# Case Study: A Minibinder for a DUF2716 Domain-Containing Protein

The target is a DUF2716 domain-containing protein from Micromonosporaceae.

Target sequence: MTLNFCRELSAADWIAHSDLPWQRLVGFGPAGFDAYARLRFLPDPARPGQSENDAAADWPTDQLPTLFEVLATHTTTPEDCYFCVWEGFGNADVTADDDAVYIDEENSGTALERPGGQPGLAPTPAAQPSMPRAPKVVVPHRAYWLFRGPSADVGTWETAAGWPGQRPFSNAEPAFAWPADHAWCVAKDVDPHWAGIGGTRALITQLITDPRLDVVPADPTQNQPLYR

Starting binder, 80 residues: MKLARRLQEKLLDRLYPYMNPEEKKIFFKAMRALEAGDFKKSEALFKAVLRSASERGVINEEDIREFLEMFESVIRIKRR

The predicted pose of the binder on its target:
């Protein structure tokens, strides 16, 4: 089984057409779930103004596989999920001339500037892609690539069918993940040290009590802890 | 690795609003080179993005130093 890159976006309308303030939307996903929680990738700050560089960096394992293992048991559609990946982590609109913008000089900062004042960042030569530009799921302040497939395939973006495949795409976390039956939604914006999760009370209680996961209850209407 | 990825994500998030579409394409090439371990190419491309944004007036010299410091931190961790 593999993911599919989606050019048809209507499955994300419950995200894209939300009336929520953008920070609430990208932090916890859509409204309407029975309960919410935060999965923490770092402890909450111990003091105001603490830098993430000062936080413990010894989290023993990647929590996302365990999270999606539990999530898969709380949906009737674990093999049919959707994933948003922030546009900053991928580029589906590559051309054959991408290498033409690189200038091979001393490879220092000055080596990327051309004589005569032209910057070293030249645009892709005039050839246009023959395909329409890949569409994005758009919300205020963020845009995403959309993927569809089994919950077990989360993170396999660059092997997805239909992805253009010219850009390496490191194991980016999904900015949103949800099953086709809408039983839950995981939201992870790039800035917070946590992911918001909405779902049934049974799911949220199970996540909070799972010793493999650092999940705490959350009220999405309140300010959340953040590092400086 | 996880720390390096987190720092790389924060760098990208903080820089992204300042980049125009062409700078974003070059930034992807810088990150692709970084993932491949070509740190010299990655650094040259990253500096070119910062210089281009600075010439457009959207970041100042203090911003450049901050972004370079974040980028160098990512490289330091990846070399370990």
């Amino acid at each position: 089984m593999t993911l599919n890159f989606c050019r048809e976006l209507s499955a994300a309308d419950w995200i894209a057409h939300s009336d929520l303030p953008w920070q609430r939307l990208v932090g916890f996903g859509p409204a309407g779930f029975d309960a919410y929680a935060r999965l923490r990738f770092l402890p909450d700050p111990a003091r105001p103004g603490q830098s993430e560089n000062d936080a413990a960096a010894d989290w023993p394992t990647d929590q996302l596989p365990t999270l999606f293992e539990v999530l898969a048991t709380h949906t009737t559609t674990p093999e049919d999920c959707y994933f948003c990946v922030w546009e900053g982590f991928g580029n589906a609109d590559v051309t054959a001339d991408d290498d033409a913008v690189y200038i091979d000089e001393e490879n220092s900062g000055t080596a990327l500037e051309r004589p005569g004042g032209q910057p070293g960042l030249a645009p892709t030569p005039a050839a246009q892609p023959s395909m329409p530009r890949a569409p994005k799921v758009v919300v205020p302040h963020r845009a995403y690539w959309l993927f569809r497939g089994p919950s077990a395939d989360v993170g396999t973006w660059e092997t997805a069918a239909g992805w253009p495949g010219q850009r390496p795409f490191s194991n980016a976390e999904p900015a949103f993940a949800w099953p086709a039956d809408h039983a839950w939604c995981v939201a992870k914006d790039v800035d917070p040290h946590w992911a918001g999760i909405g779902g049934t009370r049974a799911l949220i209680t199970q996540l909070i009590t799972d010793p493999r996961l650092d999940v705490v209850p959350a009220d999405p209407t309140q300010n959340q802890p953040l590092y400086r | 690795m996880k720390l390096a990825r987190r720092l790389q994500e924060k760098l990208l998030d903080r820089l992204y609003p300042y980049m125009n579409p062409e700078e974003k394409k070059i930034f992807f090439k810088a990150m692709r080179a970084l993932e491949a371990g070509d740190f010299k190419k990655s650094e040259a491309l990253f500096k070119a993005v910062l210089r281009s944004a600075s010439e457009r007036g959207v970041i100042n010299e203090e911003d450049i130093r901050e972004f370079l410091e974040m980028f160098e931190s990512v490289i330091r961790i990846k070399r370990r």

The structures described here are computer models, and every stated effect on binding is likewise a computed estimate, not a laboratory measurement.

**1.** The effect of F28Y with K29A on binding, judged against the starting design, is predicted to be an improvement. Both positions lie on the binder's second helix. Phe28 rests against the target's Gly88, Gly90 and Asn91; Tyr28 instead hydrogen-bonds to the backbone of Gly88. Lys29 touches the target's Asp98 and Val101, and Ala29 keeps only Val101. The binder also shifts, and its Arg32 gains a salt bridge with the target's Asp99. The tyrosine hydroxyl, which phenylalanine lacks, probably helps, but the two swaps are not separated. Both are carried forward.

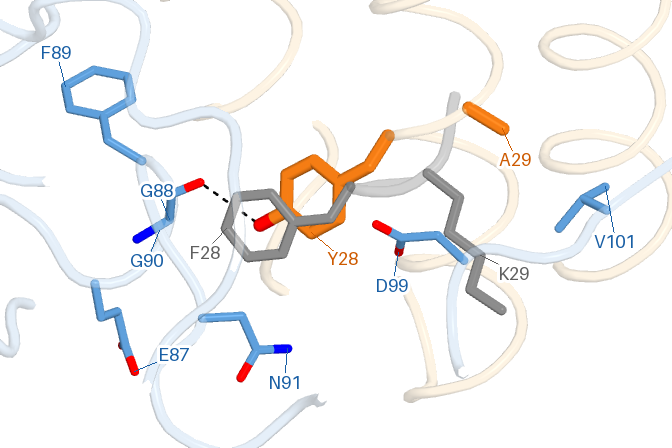
F28Y and K29A near the target's Gly88, Gly90, Asp99 and Val101, with the old side chains gray, the new ones orange and the target's residues blue. Throughout, dashed lines are the polar contacts of just the one model drawn; a bond that most other predictions lack is treated as absent in the text.

**2.** Should R6I and L45M be adopted, the target is expected to be held more weakly. Arg6, on the binder's first helix, forms a salt bridge with the target's Glu52 and hydrogen-bonds to the backbone of Val190, Asp191 and Pro192. Ile6 lies against Leu42 and His193 instead. On the third helix, Leu45 touches the target's Ile103, while Met45 makes no lasting contact. A likely reason for the decline is that isoleucine has neither the charge nor the hydrogen-bonding groups of arginine. The best design so far is unchanged.

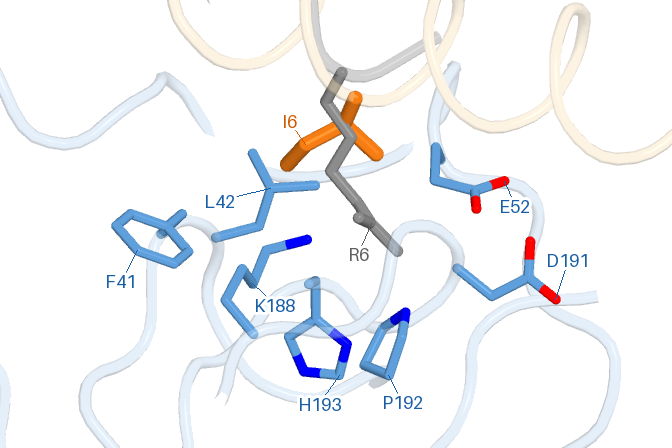
R6I beside the target's Glu52, Asp191, Pro192 and His193.

**3.** Grafting R5E, L7G and K41F onto the best design so far is predicted to loosen its grip on the target severely. Arg5, on the first helix, hydrogen-bonds to the backbone of the target's Ser170; Glu5 lies against Asn171. Leu7 only grazes Glu52 and Asn53, and Gly7 reaches nothing. Lys41, at the third helix, gives up its contact with Ile103 on becoming phenylalanine. As the binder shifts, Lys10 loses its salt bridge with the target's Glu52, and Asp13 loses its own with Arg142. Those lost charge pairs plausibly account for much of the damage, though no single swap can be blamed. None is kept.

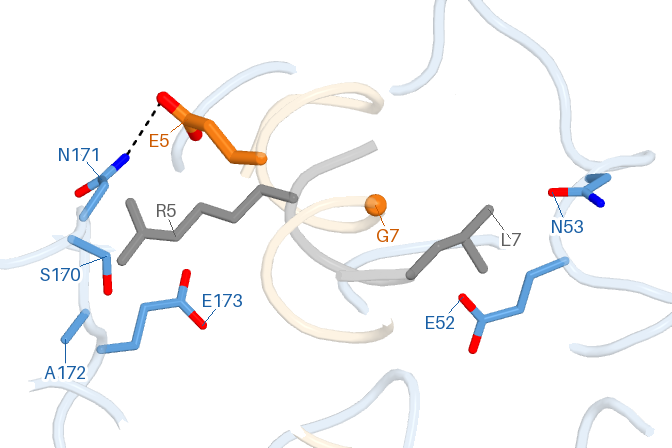
R5E and L7G near the target's Glu52, Asn53, Ser170 and Asn171.

**4.** As a variant of the best design so far, S73D with I77A is predicted to be a stronger binder of the target. Both residues sit on the binder's fourth helix. Ser73 and Asp73 alike hydrogen-bond to the target's Asn53, and position 77 has no lasting contact before or after. The visible changes are elsewhere: Lys10 now hydrogen-bonds to the backbone of the target's Arg228, and Arg14 forms a salt bridge with Asp191. These gains may explain the improvement, since the direct contacts of the swapped residues do not. Both swaps are carried forward.

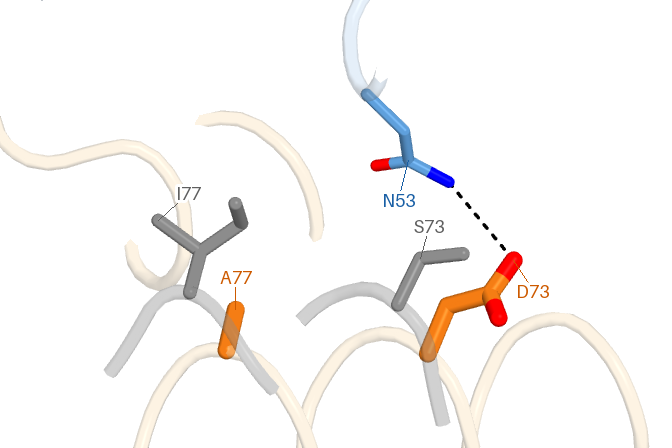
S73D and I77A near the target's Asn53.

**5.** Introduced into this binder, K2E, R6K and R51E together are predicted to be a setback for binding. Lys6 keeps the salt bridge with the target's Glu52 and a hydrogen bond to the backbone of Asp191, but loses those to Val190 and Pro192. Near the start of the chain, Lys2 grazes the target's Trp59, whereas Glu2 rests on Thr61. Arg51, on the third helix, brushes Leu112 and Pro115; Glu51 does not. Lysine preserves arginine's charge but has fewer hydrogen-bonding groups, a possible reason for part of the loss. The best design so far stands.

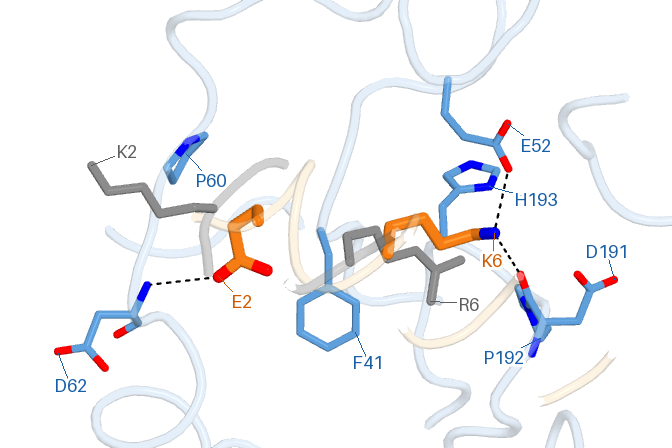
R6K and K2E near the target's Glu52, Asp191, Pro192 and His193.

**6.** L12I with A48I — predicted call: worse. Leu12, on the first helix, lies against the target's Trp86, Gly88 and Phe89; Ile12 keeps all three and adds Phe169. On the third helix, Ala48 barely meets Ala111, while Ile48 settles against Ala111 and Leu112. The local contacts thus grow. Yet the binder shifts, and Lys10 loses its hydrogen bond to the backbone of Arg228 and Arg14 its salt bridge with Asp191. Losing these polar contacts may outweigh the added greasy ones. Neither swap is kept.

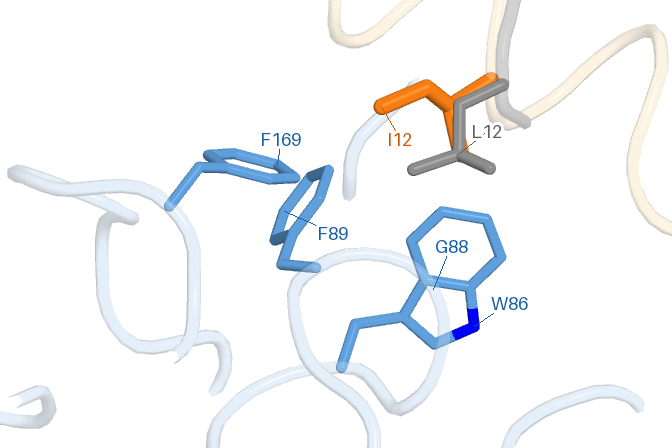
L12I against the target's Trp86, Gly88, Phe89 and Phe169.

**7.** The effect of L7M, D13E and E55L on binding, judged against the best design so far, is predicted to be a reduction. On the first helix, Leu7 touches the target's Asn53, and Met7 touches Glu52 instead. Asp13 and Glu13 both form a salt bridge with the target's Arg142, lean on Val190 and sit near the like-charged Asp191; glutamate also reaches Trp86. Glu55, on the third helix, only grazes Gly117, and Leu55 loses even that. These contacts do not explain the decline. The swaps are set aside.

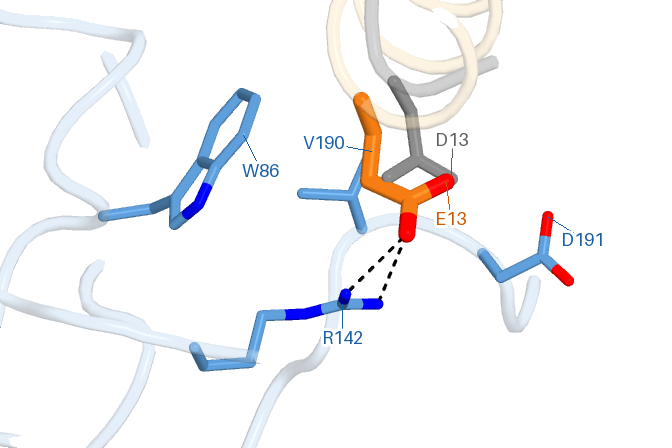
D13E near the target's Trp86, Arg142, Val190 and Asp191.

**8.** Should E22F and K47N be adopted, the target is expected to be held about equally tightly. Glu22, on the second helix, just brushes the target's Thr124 and Pro125, while Phe22 lies against Glu113. Position 47, on the third helix, makes no lasting contact either way. Nearby, Lys25 gains a salt bridge with Glu113 and Ile26 a contact with Ala111. New contacts at this edge of the interface apparently add little. The best design so far remains in place.

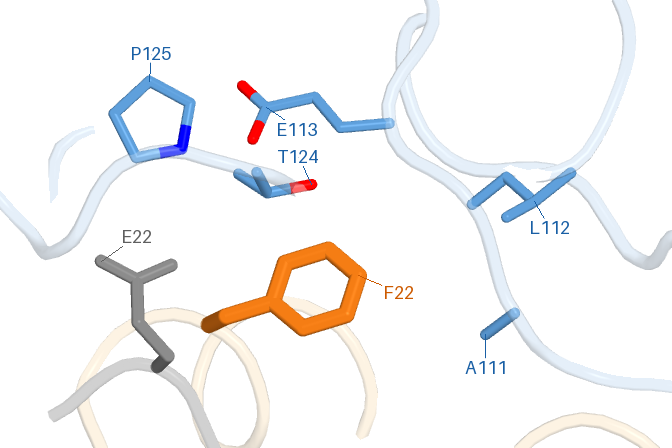
E22F near the target's Glu113, Thr124 and Pro125.

**9.** Grafting Y28H and R32F onto the best design so far is predicted to loosen its grip on the target badly. Both lie on the second helix. Tyr28 loses its hydrogen bond to the backbone of the target's Gly88, and His28 rests on Gly90. Arg32 gives up its salt bridge with Asp99, and Phe32 lies against Phe169. Arg14 also loses its salt bridge with the target's Asp191. The loss of two charge pairs and a hydrogen bond fits the large decline, but the swaps' shares are unknown. Neither is kept.

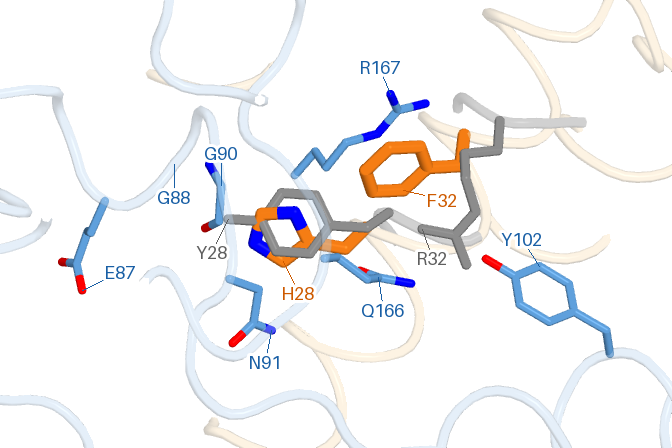
Y28H and R32F near the target's Gly88, Gly90 and Gln166.

**10.** As a variant of the best design so far, M31L with A44H and R51M is predicted to be a weaker binder of the target. On the second helix, Met31 has no lasting contact, while Leu31 meets the target's Phe169. On the third, Ala44 grazes Ser108, and His44 grazes Asp104, Ser108 and Gly109. Arg51 loses its light touch on Leu112 and Pro115 when it becomes methionine. Lys10 and Arg14, on the first helix, again lose their polar contacts with Arg228 and Asp191, which may matter more than the small local gains. The best design so far is retained.

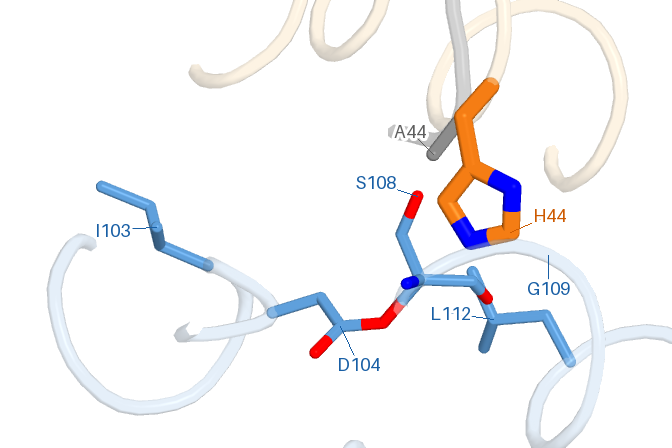
A44H near the target's Asp104, Ser108 and Gly109.

**11.** Introduced into this binder, Y16H with M31L is predicted to be a major setback for binding. Tyr16, on the first helix, lies against the target's Trp86, Glu87 and Gly88; His16 keeps the first two and loses Gly88. Leu31 again meets Phe169. The contacts of Lys10 with Arg228 and of Arg14 with Asp191 disappear once more. Histidine's smaller ring probably covers this patch less well, though M31L also belongs to the previous losing variant and may contribute. Neither swap is kept.

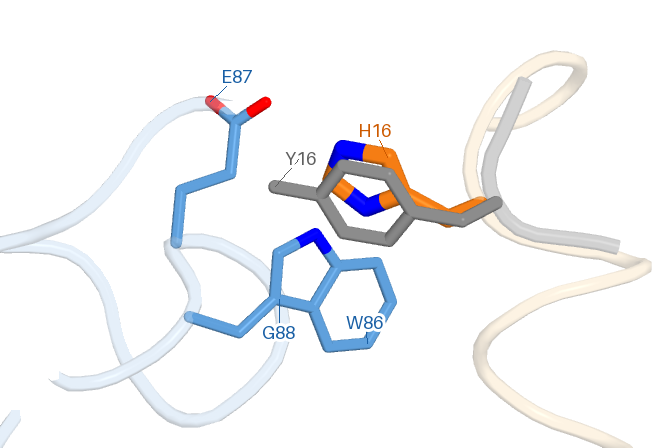
Y16H against the target's Trp86, Glu87 and Gly88.

**12.** E22Y, Y28L and A48L — predicted call: much worse. On the second helix, Leu28 lies against the target's Gly90, Gln166 and Phe169, but Tyr28's hydrogen bond to the backbone of Gly88 is gone. Tyr22 and, on the third helix, Leu48 both lose the faint contacts of the residues they replace. Leucine cannot make a side-chain hydrogen bond, which may be part of the cost. The best design so far is unchanged.

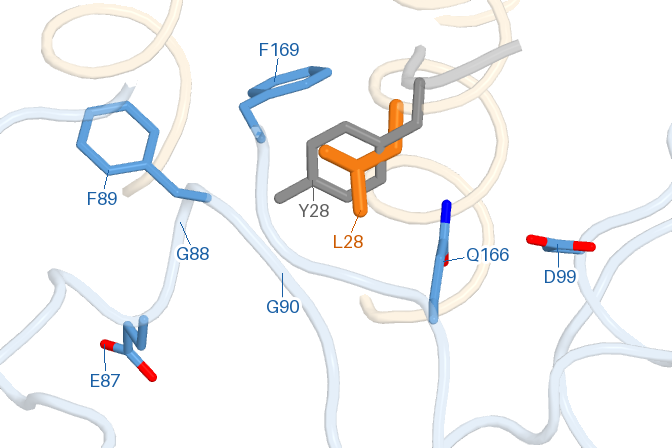
Y28L near the target's Gly88, Gly90, Gln166 and Phe169.

**13.** The effect of K10D with R14V on binding, judged against the best design so far, is predicted to be a large reduction. Both positions are on the first helix. Lys10 forms salt bridges with the target's Glu52 and Asp191 and hydrogen-bonds to the backbone of Arg228; Arg14 pairs with Asp191. For the variant, the model gives no trustworthy placement, so its new contacts cannot be described. Asp10 would bring negative charge towards acidic target residues, and Val14 has no charge to offer, a likely reason for the failure. Neither is kept.

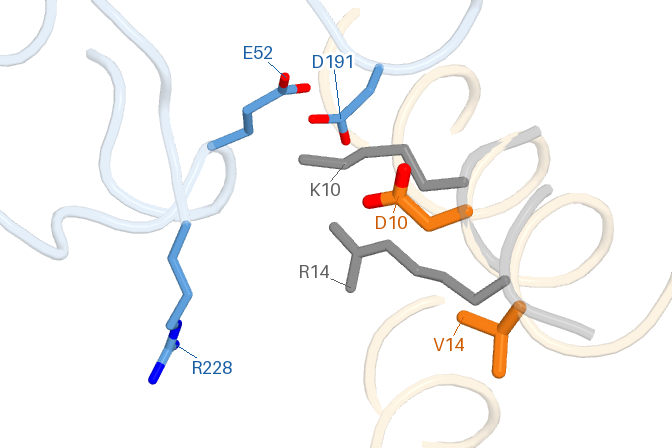
K10D and R14V, laid onto the earlier design's pose, near the target's Glu52, Asp191 and Arg228.

**14.** Should R5K, D13G and Y16W be adopted, the target is expected to be held more tightly. All three lie on the first helix. Arg5 touches the target's Ser170, and Lys5 has no lasting contact. Asp13 loses its salt bridge with Arg142 and its closeness to the like-charged Asp191; Gly13 hydrogen-bonds to Arg142 through its own backbone. Trp16 covers the same Trp86, Glu87 and Gly88 as Tyr16. Leu3 and Leu7 also gain contact with Glu52. Tryptophan's larger aromatic surface may help, but the three swaps are not separated. All are carried forward.

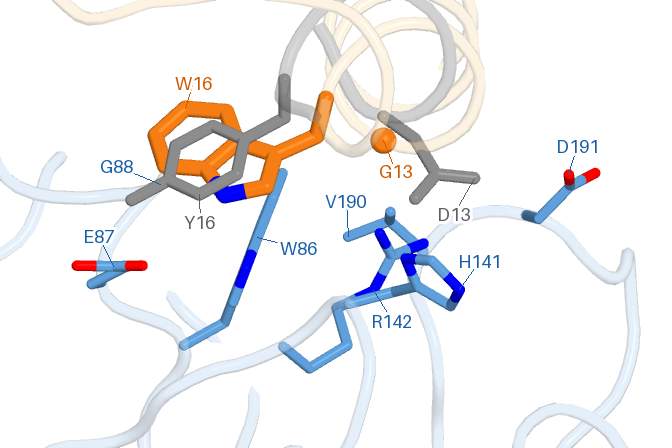
Y16W and D13G near the target's Trp86, Glu87, Gly88 and Arg142.

**15.** Grafting E9S and A77N onto the best design so far is predicted to loosen its grip on the target. Glu9, on the first helix, lies against the target's Phe89; the shorter Ser9 touches Val190 instead. On the fourth helix, Asn77 gains a hydrogen bond to Asn53, which Ala77 only grazes. Meanwhile Gly13 loses its backbone hydrogen bond to Arg142, and Pro17 its contact with His141. The lost contacts along the first helix may outweigh the new one at position 77. Neither swap is kept.

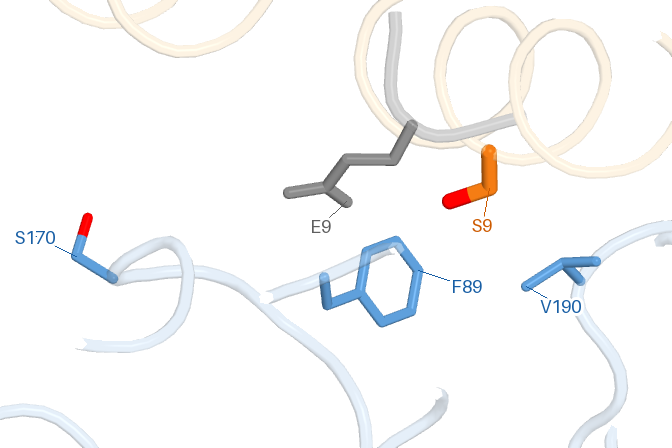
E9S near the target's Phe89 and Val190.

**16.** As a variant of the best design so far, M1S with G13D and V74I is predicted to be a weaker binder of the target. Asp13 regains the salt bridge with the target's Arg142 and the contact with Val190, but again sits near the like-charged Asp191. Positions 1 and 74 have no lasting contact before or after. Leu3 and Leu7 lose their contacts with Glu52. Repulsion between the two aspartates is one possible reason. The swaps are set aside.

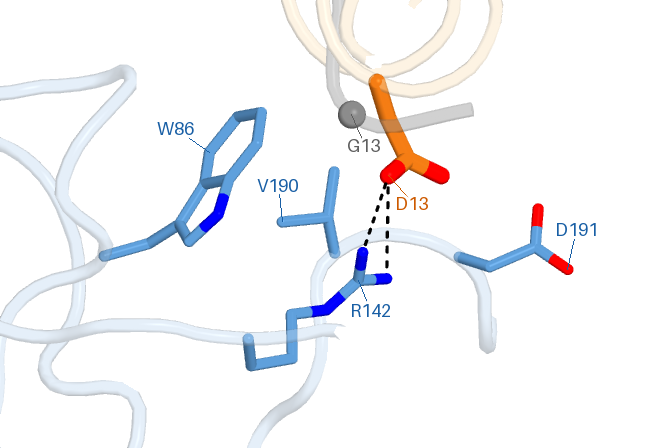
G13D near the target's Trp86, Arg142, Val190 and Asp191.

The overall best is therefore the design from variant 14, predicted to bind far better than the starting binder.

Final binder: MKLAKRLQEKLLGRLWPYMNPEEKKIFYAAMRALEAGDFKKSEALFKAVLRSASERGVINEEDIREFLEMFEDVIRAKRR

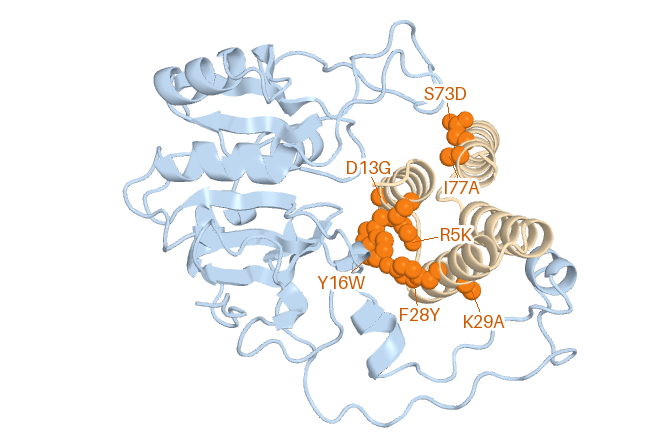
The whole final complex, target pale blue and binder pale orange, with the side chains that differ from the start as orange spheres.

**What this target wants from a binder**

The predictions favor a first helix that combines positive charge with a broad aromatic patch. Arginine suits position 6, where it meets Glu52 and the backbone of Val190 to Pro192; isoleucine and lysine both appear in weaker variants. Lys10 and Arg14 answer the acidic Glu52 and Asp191, though they are tested only as a pair. Position 16 calls for a large aromatic residue against Trp86, Glu87 and Gly88, and histidine there accompanies a large loss. Leucine at 12 and glutamate at 9 are the safer choices beside Trp86 and Phe89. Position 13 seems to favor glycine over an acidic residue, but each test there includes other swaps.

On the second helix, tyrosine at 28 is favored for its hydrogen bond to the backbone of Gly88; phenylalanine, histidine and leucine all fare worse in company with other changes. On the fourth, Asp73 finishes with a salt bridge to Arg228 and a hydrogen bond to Ser51, while the untested Arg76 pairs with Asp54.

What to avoid is negative charge facing Glu52 and Asp191, and greasy contacts bought at the expense of the first helix's polar ones.